A binder for this site on the threonyl/alanyl tRNA synthetase SAD domain-containing protein from Parabasalia had to satisfy two kinds of chemistry at once. Nonpolar side chains on strands and loops offered surface to bury, but among them lay charged groups and stretches of backbone, which give up their water readily only to a suitable partner.

The target sequence was: MSHKNYDPPMHTTEHILNRTMDNIFKCGRSIGTHLEKKKSKCDYPLNRDLTPEEKKLIENTVNGVLAKNLEVKAIFLPPAEAAKLVDISKLPEGATDADIRIIQIGDYDNCACIGPHVAKTGDIKGRFKITSTSLEQNGICRIRWTCK

The starting binder, a nanobody, was: QVQLVESGGGLVQAGDSLRLSCAASGRTDNTAAMAWFRQAPGKEREFVAAIILIEEYTYYADSVRGRFTISKDNAKNTVNLRMNSLKSEDTAIYYCAAMEYGYRVGPKVEEEYDYWGQGTQVTVSS

Predicted complex (target, then binder):
Amino acid sequence: MSHKNYDPPMHTTEHILNRTMDNIFKCGRSIGTHLEKKKSKCDYPLNRDLTPEEKKLIENTVNGVLAKNLEVKAIFLPPAEAAKLVDISKLPEGATDADIRIIQIGDYDNCACIGPHVAKTGDIKGRFKITSTSLEQNGICRIRWTCK
Amino acid sequence: QVQLVESGGGLVQAGDSLRLSCAASGRTDNTAAMAWFRQAPGKEREFVAAIILIEEYTYYADSVRGRFTISKDNAKNTVNLRMNSLKSEDTAIYYCAAMEYGYRVGPKVEEEYDYWGQGTQVTVSS
Repeated sequence: MSHKNYDPPMHTTEHILNRTMDNIFKCGRSIGTHLEKKKSKCDYPLNRDLTPEEKKLIENTVNGVLAKNLEVKAIFLPPAEAAKLVDISKLPEGATDADIRIIQIGDYDNCACIGPHVAKTGDIKGRFKITSTSLEQNGICRIRWTCK
Repeated sequence: QVQLVESGGGLVQAGDSLRLSCAASGRTDNTAAMAWFRQAPGKEREFVAAIILIEEYTYYADSVRGRFTISKDNAKNTVNLRMNSLKSEDTAIYYCAAMEYGYRVGPKVEEEYDYWGQGTQVTVSS
């Protein structure tokens, strides 16, 4: 929990990874994220590690989305409308009493978030790469990655 | 760390206007939102207004909507609360708060704010 360096390219890439993981495994978004310029990690409740083929599929999918140069924008929606795009049941108590800030990455992802992002996915000049994965205690699959 | 210093409080008459300012210093580049909360004697602290700093999108409690305006001043690294048509019910200590980036999505949610000022008293007499 030490230093959070909220780097917009890494943050936007993390959202793309989350959607990619949920599309492939139906596992939801990361339940433990740490973002740094040099290294990042995301945790997913998969109850297993990833195969080399799965790692490559994830890398290719995330990099494919980045290459589409999708628009990244913030929209503000009343809770009833936001619920059509994101799962608002996981938001903290009281957050659904007001308009919810949603980051849209083209038609690929919607996420409730107040962090900074790039304007377009093509502004991210690196390639997404999984550096390692591991099965942690409690069935958590940890993905360590970079975007250089 | 972020330090917040409120100013501009005072004693005014009902119907008057008053402007509060909150100066932020320290490591402010990781701040996602700033807000005002208030606490009247014998009551719990309640949300007043908030602003998402990047988009300057604003939130207001129903009791102040249309009367209060929150805004930011990038040149001075401050957030202001302009309070018009003040009522005796607005009497309270007003606190500035700041929220860091992260998994936070509730600008009205008191528990999601990381840094707090010492507060400034606003007293509205009838």

Residues were numbered sequentially along each chain, not by an antibody convention. All structures and outcomes came from computation, and none was measured in an experiment. Each trial made one mutation in the best binder so far, called the reference.

In trial 1, introducing Y57F into CDR2 was predicted to lower binding. The binder's Y57 had rested against target F76 and D99 and formed a hydrogen bond with the aspartate. Phenylalanine keeps the ring but lacks the hydroxyl, which suggested that this bond mattered, although the variant could not be placed reliably on the target. Tyrosine was retained.

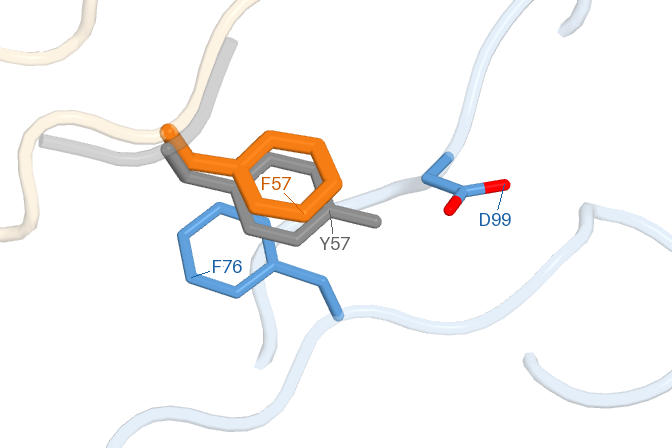
Y57F is shown near target F76 and D99, with the old side chain in gray, the new one in orange and target residues in blue. Each close-up shows one of several predicted models, with close polar atoms joined by dashes; the text counts only contacts that most of the models share.

The mutation of trial 2, I54E in CDR2, made little difference to modelled binding. Isoleucine had lain against target P116, whereas glutamate formed a salt bridge with target R101. A nonpolar contact had apparently been traded for an ionic one of similar worth, and the reference stayed as it was.

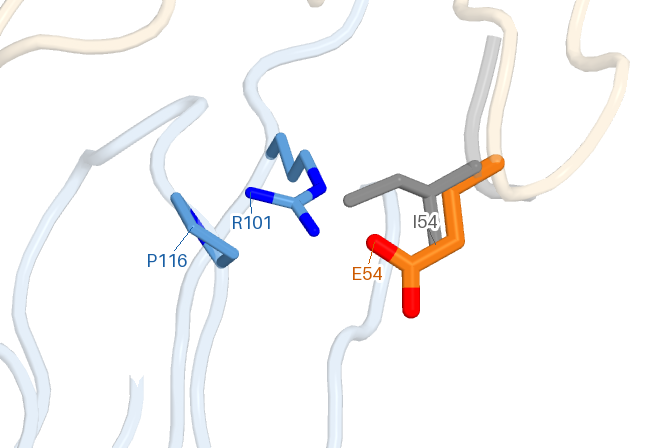
I54E is shown with target R101 and P116.

In trial 3, the Y57W variant was predicted to be a far worse binder than the reference. No dependable pose emerged to compare with the tyrosine's contacts on target F76 and D99. Tryptophan can donate a hydrogen bond, but from a different point on a larger ring, so it probably could not reproduce the tyrosine's geometry. It was set aside.

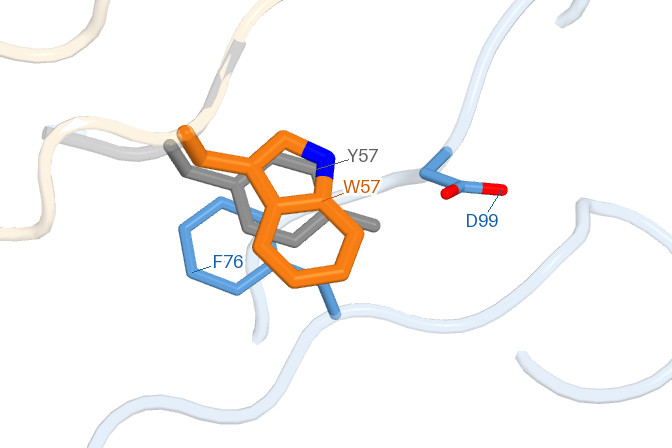
Y57W is shown with target F76 and D99.

Y57M, in trial 4, produced far looser computed binding than the reference and was discarded. Methionine is flexible and nonpolar, with neither the ring that had met target F76 nor the hydroxyl that had reached target D99. The loss of both was a plausible cause, though the variant's placement was too uncertain to confirm it.

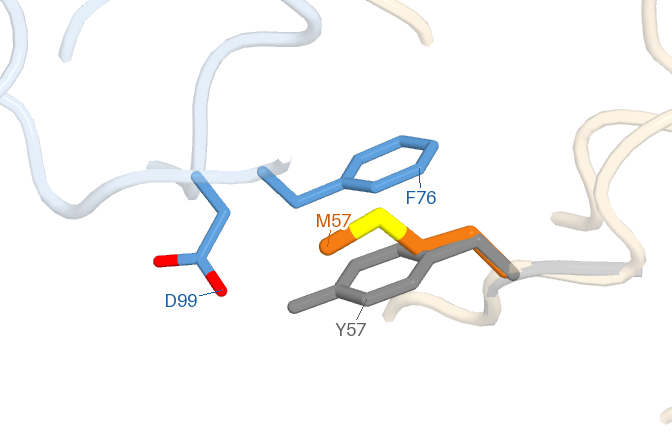
Y57M is shown with target F76 and D99, the variant laid onto the earlier design's pose.

With I54A, in trial 5, the target was expected to be held more weakly. Isoleucine's contact with target P116 disappeared, and alanine only grazed target R101. Elsewhere, binder D29, I52 and Y101 gained contacts with target Y6, I114 and H11, respectively, while binder V105 left target P92. Unlike glutamate, alanine seemed too short to offer much in return for the lost packing. Isoleucine stayed.

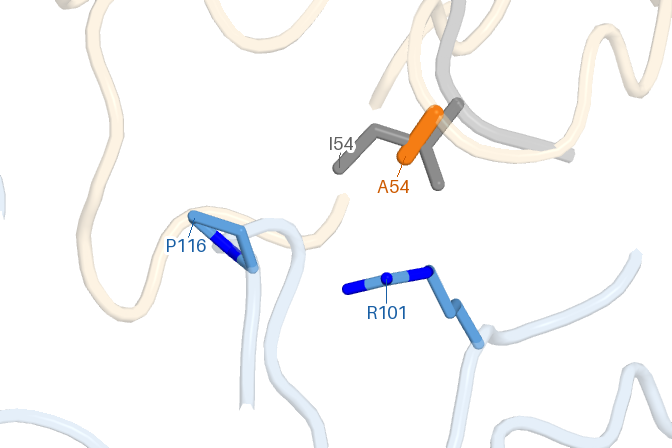
I54A is shown with target R101 and P116.

Introducing Y103F into CDR3, in trial 6, was predicted to leave binding essentially intact. The tyrosine had leaned on target T33, and phenylalanine touched target K4, H11 and L35 as well. The hydroxyl thus appeared dispensable in this setting, yet the wider contact brought no clear advantage, and the mutation was not carried forward.

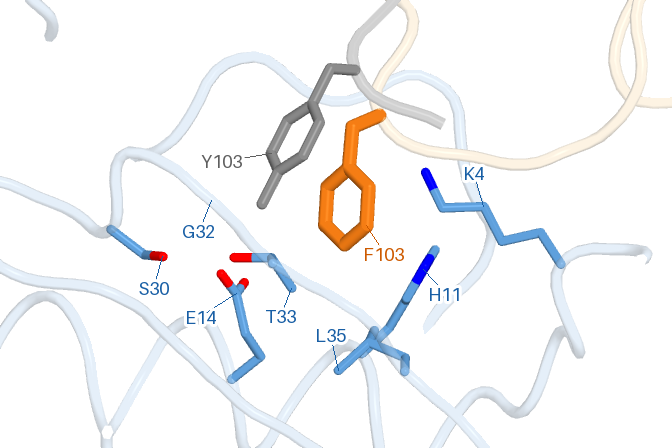
Y103F is shown amid target residues including K4, H11, T33 and L35.

In trial 7, R104F in CDR3 made the nanobody bind better in the model. Arginine had scarcely reached target I114, whereas phenylalanine settled against target I100, R101, A112, C113 and I114. Binder G102 also gained a backbone hydrogen bond to the backbone of target I114, although binder V105 lost contact with target L91 and A112. A neutral side chain is easier to bury than a charged one, and this may have let the loop sit closer to the target. The variant became the reference.

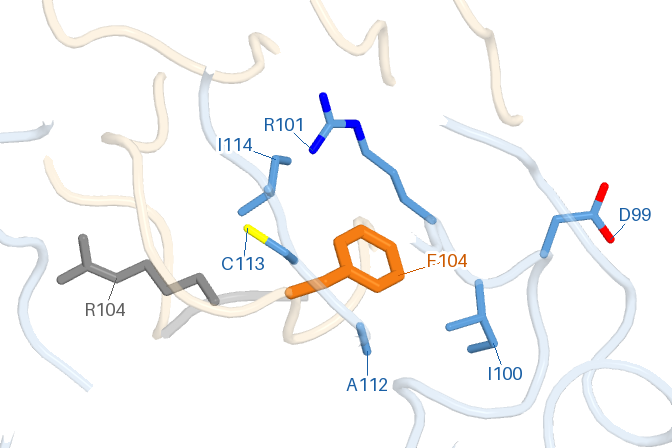
R104F is shown with target D99, I100, R101, A112, C113 and I114.

The I52L variant of trial 8 was computed to be about as good a binder as the reference. The binder's I52, in CDR2, had touched target F76 in the starting design but now lay against target I114. Leucine turned to F76 instead, while binder F104 and V105 lost contact with target C113 and P92, respectively. Exchanging one nonpolar neighbour for another seemed to gain nothing, and leucine was not kept.

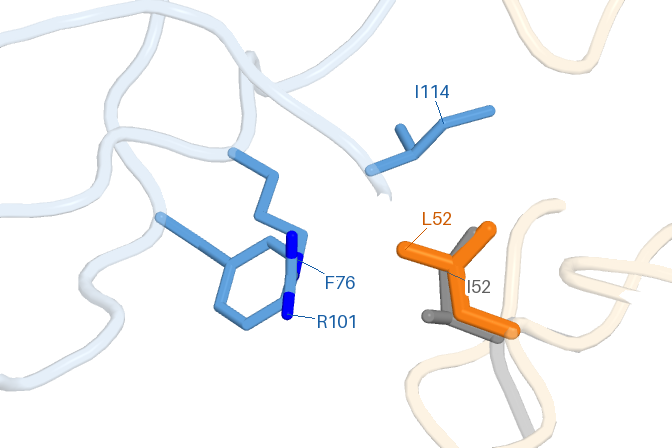
I52L is shown with target F76, R101 and I114.

I52V, in trial 9, produced tighter predicted binding than the reference. Valine touched both target F76 and I114, where isoleucine had met only the latter. Binder Y103 gained a contact with target H15, and binder F104 drew away from target I100, R101 and C113. The smaller branched side chain probably fitted between its nonpolar neighbours better than isoleucine or leucine did. I52V was carried forward alongside R104F.

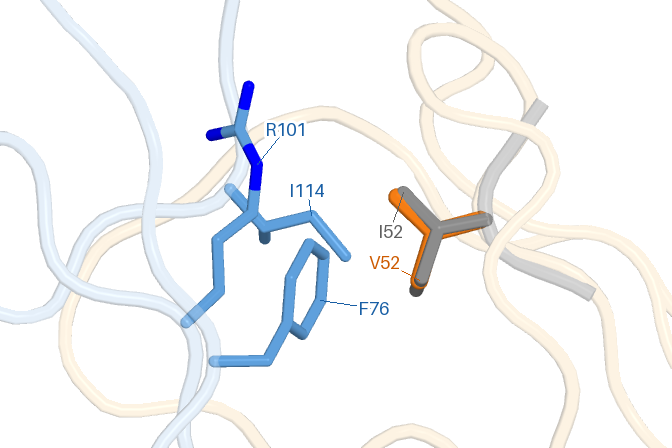
I52V is shown with target F76, R101 and I114.

With G106S in CDR3, in trial 10, the target was expected to be held more tightly. Glycine had only brushed target P92 and A95, whereas serine rested against A95. Binder I54 gained a contact with target G115, and binder V109 lost one with target G94. A small side chain may have filled a gap beside this target loop, or restrained a backbone that glycine had left flexible. The mutation joined the reference.

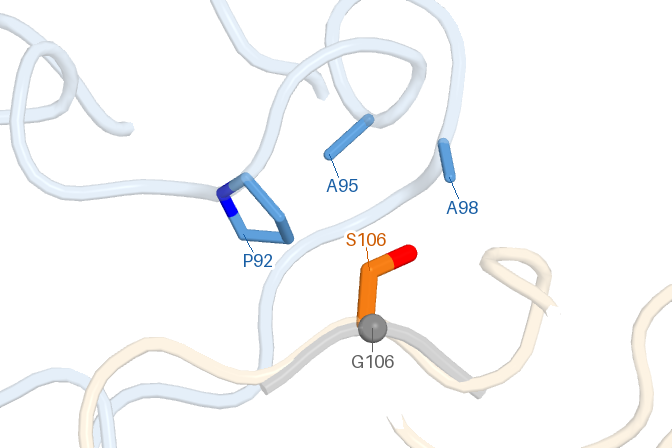
G106S is shown with target P92, A95 and A98.

In trial 11, introducing the reversion F104R was predicted to lower binding sharply. By then the phenylalanine lay among target V86, K90, L91 and A112, and its backbone was hydrogen bonded to that of A112. Arginine gave up this packing and paired its backbone with target I114 instead. Binder V52, I54 and Y101 also lost contact with target F76, G115 and I114, respectively. A long cation probably suited a largely nonpolar patch bordered by lysine poorly, and the disturbance appeared to spread into CDR2. Phenylalanine remained.

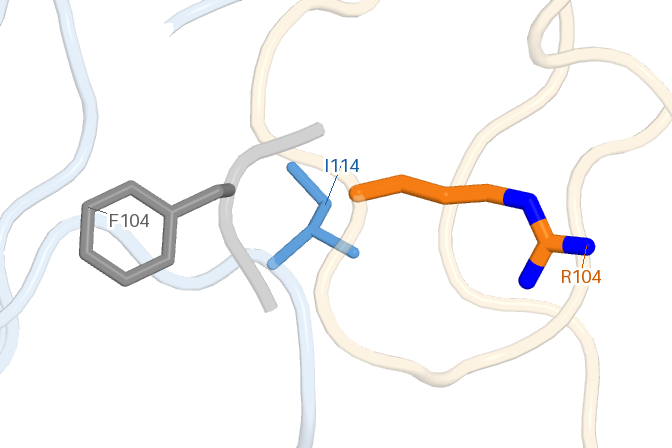
F104R is shown with target I114, the old binder laid onto the new pose.

Y103E, in trial 12, made the nanobody bind worse in the model. In this reference the tyrosine formed hydrogen bonds with target H11 and E14 and lay against target H15, C111 and C113. Glutamate made only glancing contact with target I114. Binder F104 moved from target K90 toward I100, R101 and C113, while binder I54 and Y101 lost their respective contacts with target G115 and I114. Glutamate lacked the ring shared by tyrosine and phenylalanine, and its charge may have been unwelcome near target E14. It was not adopted.

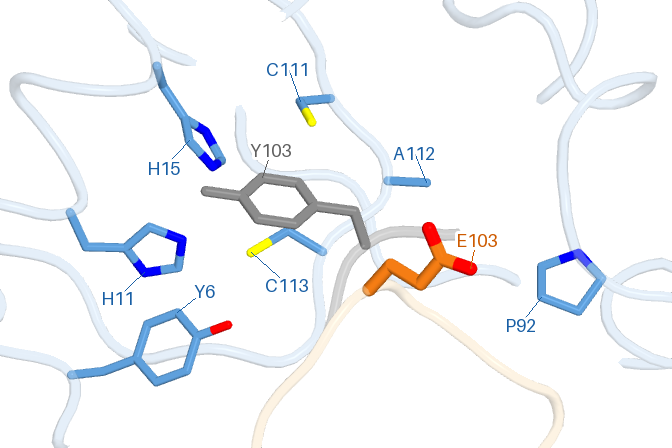
Y103E is shown amid target residues including H11, H15, C111 and C113.

The V52I variant of trial 13 was predicted to be a worse binder than the reference. Restoring isoleucine preserved the contact with target I114 but removed the one with target F76. This mirrored trial 9 and supported the inference that fit to both neighbours mattered more than nonpolar bulk. Valine was kept.

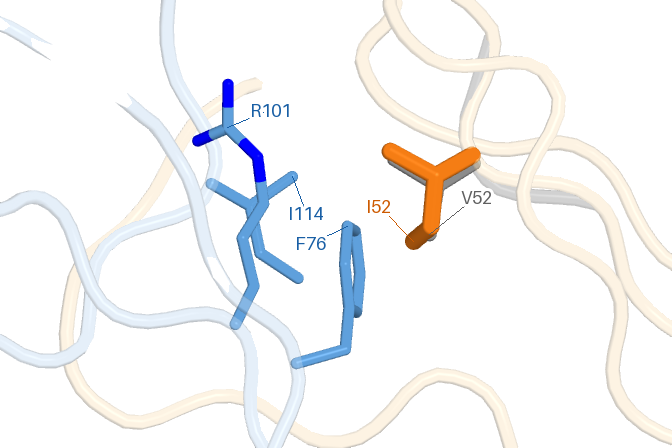
V52I is shown with target F76, R101 and I114.

Y57R, in trial 14, produced far looser computed binding than the reference. Arginine still touched target F76 and replaced the hydrogen bond to target D99 with a salt bridge, but the binder's pose shifted. Binder V52 and E55 lost target F76, binder I54 lost target G115, and binder D62 came close to the like charge of target D97. New contacts from binder D29 to the backbone of target N5 and from binder F104 to target C113 evidently did not compensate. An attractive local pairing seemed to have come at the expense of the surrounding interface, and tyrosine stayed.

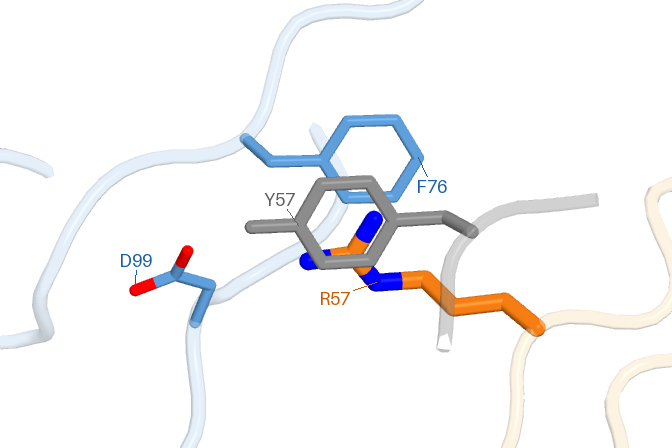
Y57R is shown with target F76 and D99.

With A32G in CDR1, in trial 15, the target was expected to be held more tightly. Alanine had rested against target I114, which glycine hardly reached, and binder V109 regained its contact with target G94. These contacts did not readily explain the gain, although removing a methyl group might have eased crowding around I114. The variant became the reference.

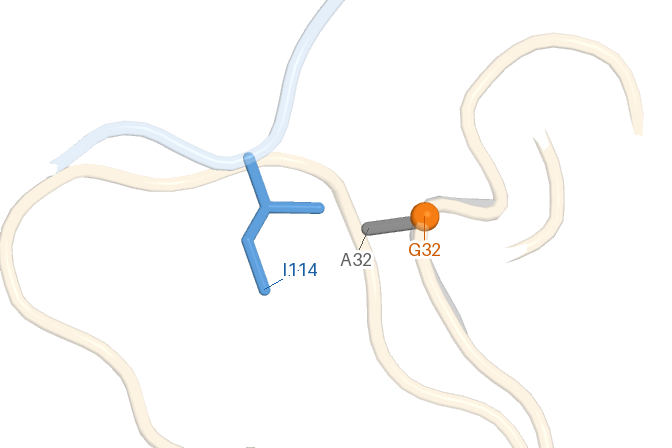
A32G is shown with target I114.

In trial 16, introducing F104N was predicted to leave binding about the same. Asparagine gave up the ring's packing against target V86, L91 and A112, but kept the contact with target K90 and the backbone hydrogen bond with A112. An aromatic ring was therefore not essential in this reference, and the earlier results at this position may have owed more to a penalty for arginine than to a reward for phenylalanine. The reference was unchanged.

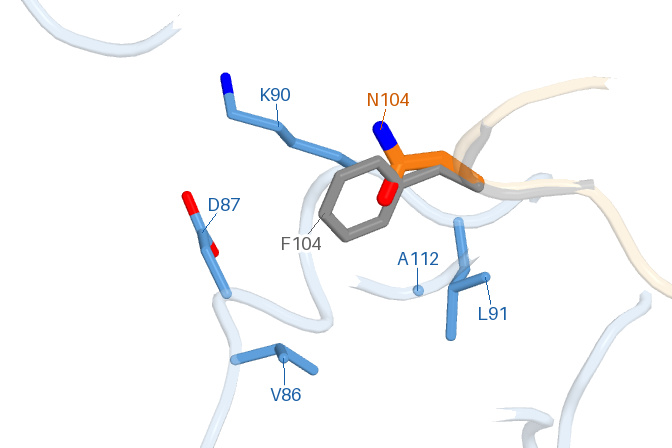
F104N is shown with target V86, D87, K90, L91 and A112.

The best design overall was the reference established in trial 15, which carried A32G, I52V, R104F and G106S. It was predicted to bind far better than the starting nanobody, and its interface was modelled with confidence.

Its sequence was: QVQLVESGGGLVQAGDSLRLSCAASGRTDNTGAMAWFRQAPGKEREFVAAIVLIEEYTYYADSVRGRFTISKDNAKNTVNLRMNSLKSEDTAIYYCAAMEYGYFVSPKVEEEYDYWGQGTQVTVSS

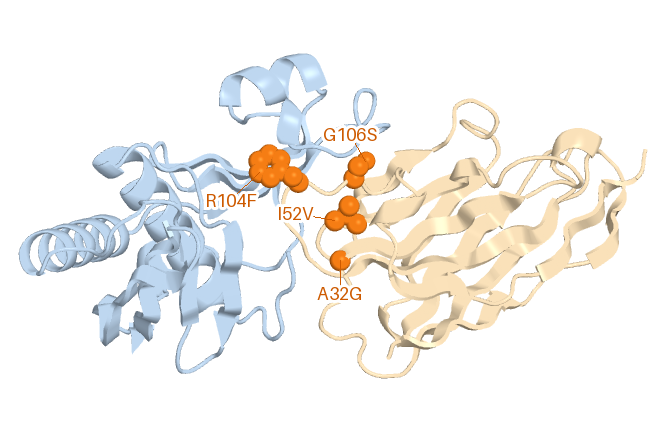
The whole final complex is shown with the target in pale blue, the binder in pale orange and the side chains that differ from the start as orange spheres.

The predictions favored an interface carried by CDR2 and CDR3. In CDR2 they favored a compact valine at position 52, between target F76 and I114, and a side chain at 54 long enough to reach target P116 or pair with target R101. Position 57 called for tyrosine against target F76 and D99, since every replacement fared worse. Binder E55 paired with target R101 and binder Y59 bonded to the backbone of target D99, though neither was varied.

In CDR3, binder Y101, V105 and P107 gathered around target I114, and the backbone at positions 102 and 104 bonded to that of target I114 and A112. The predictions favored an aromatic ring at binder position 103, a neutral residue such as phenylalanine or asparagine at 104 and serine at 106, together with glycine at 32 in CDR1. They disfavored arginine at 57 or 104, glutamate at 103, alanine at 54 and added bulk at 52.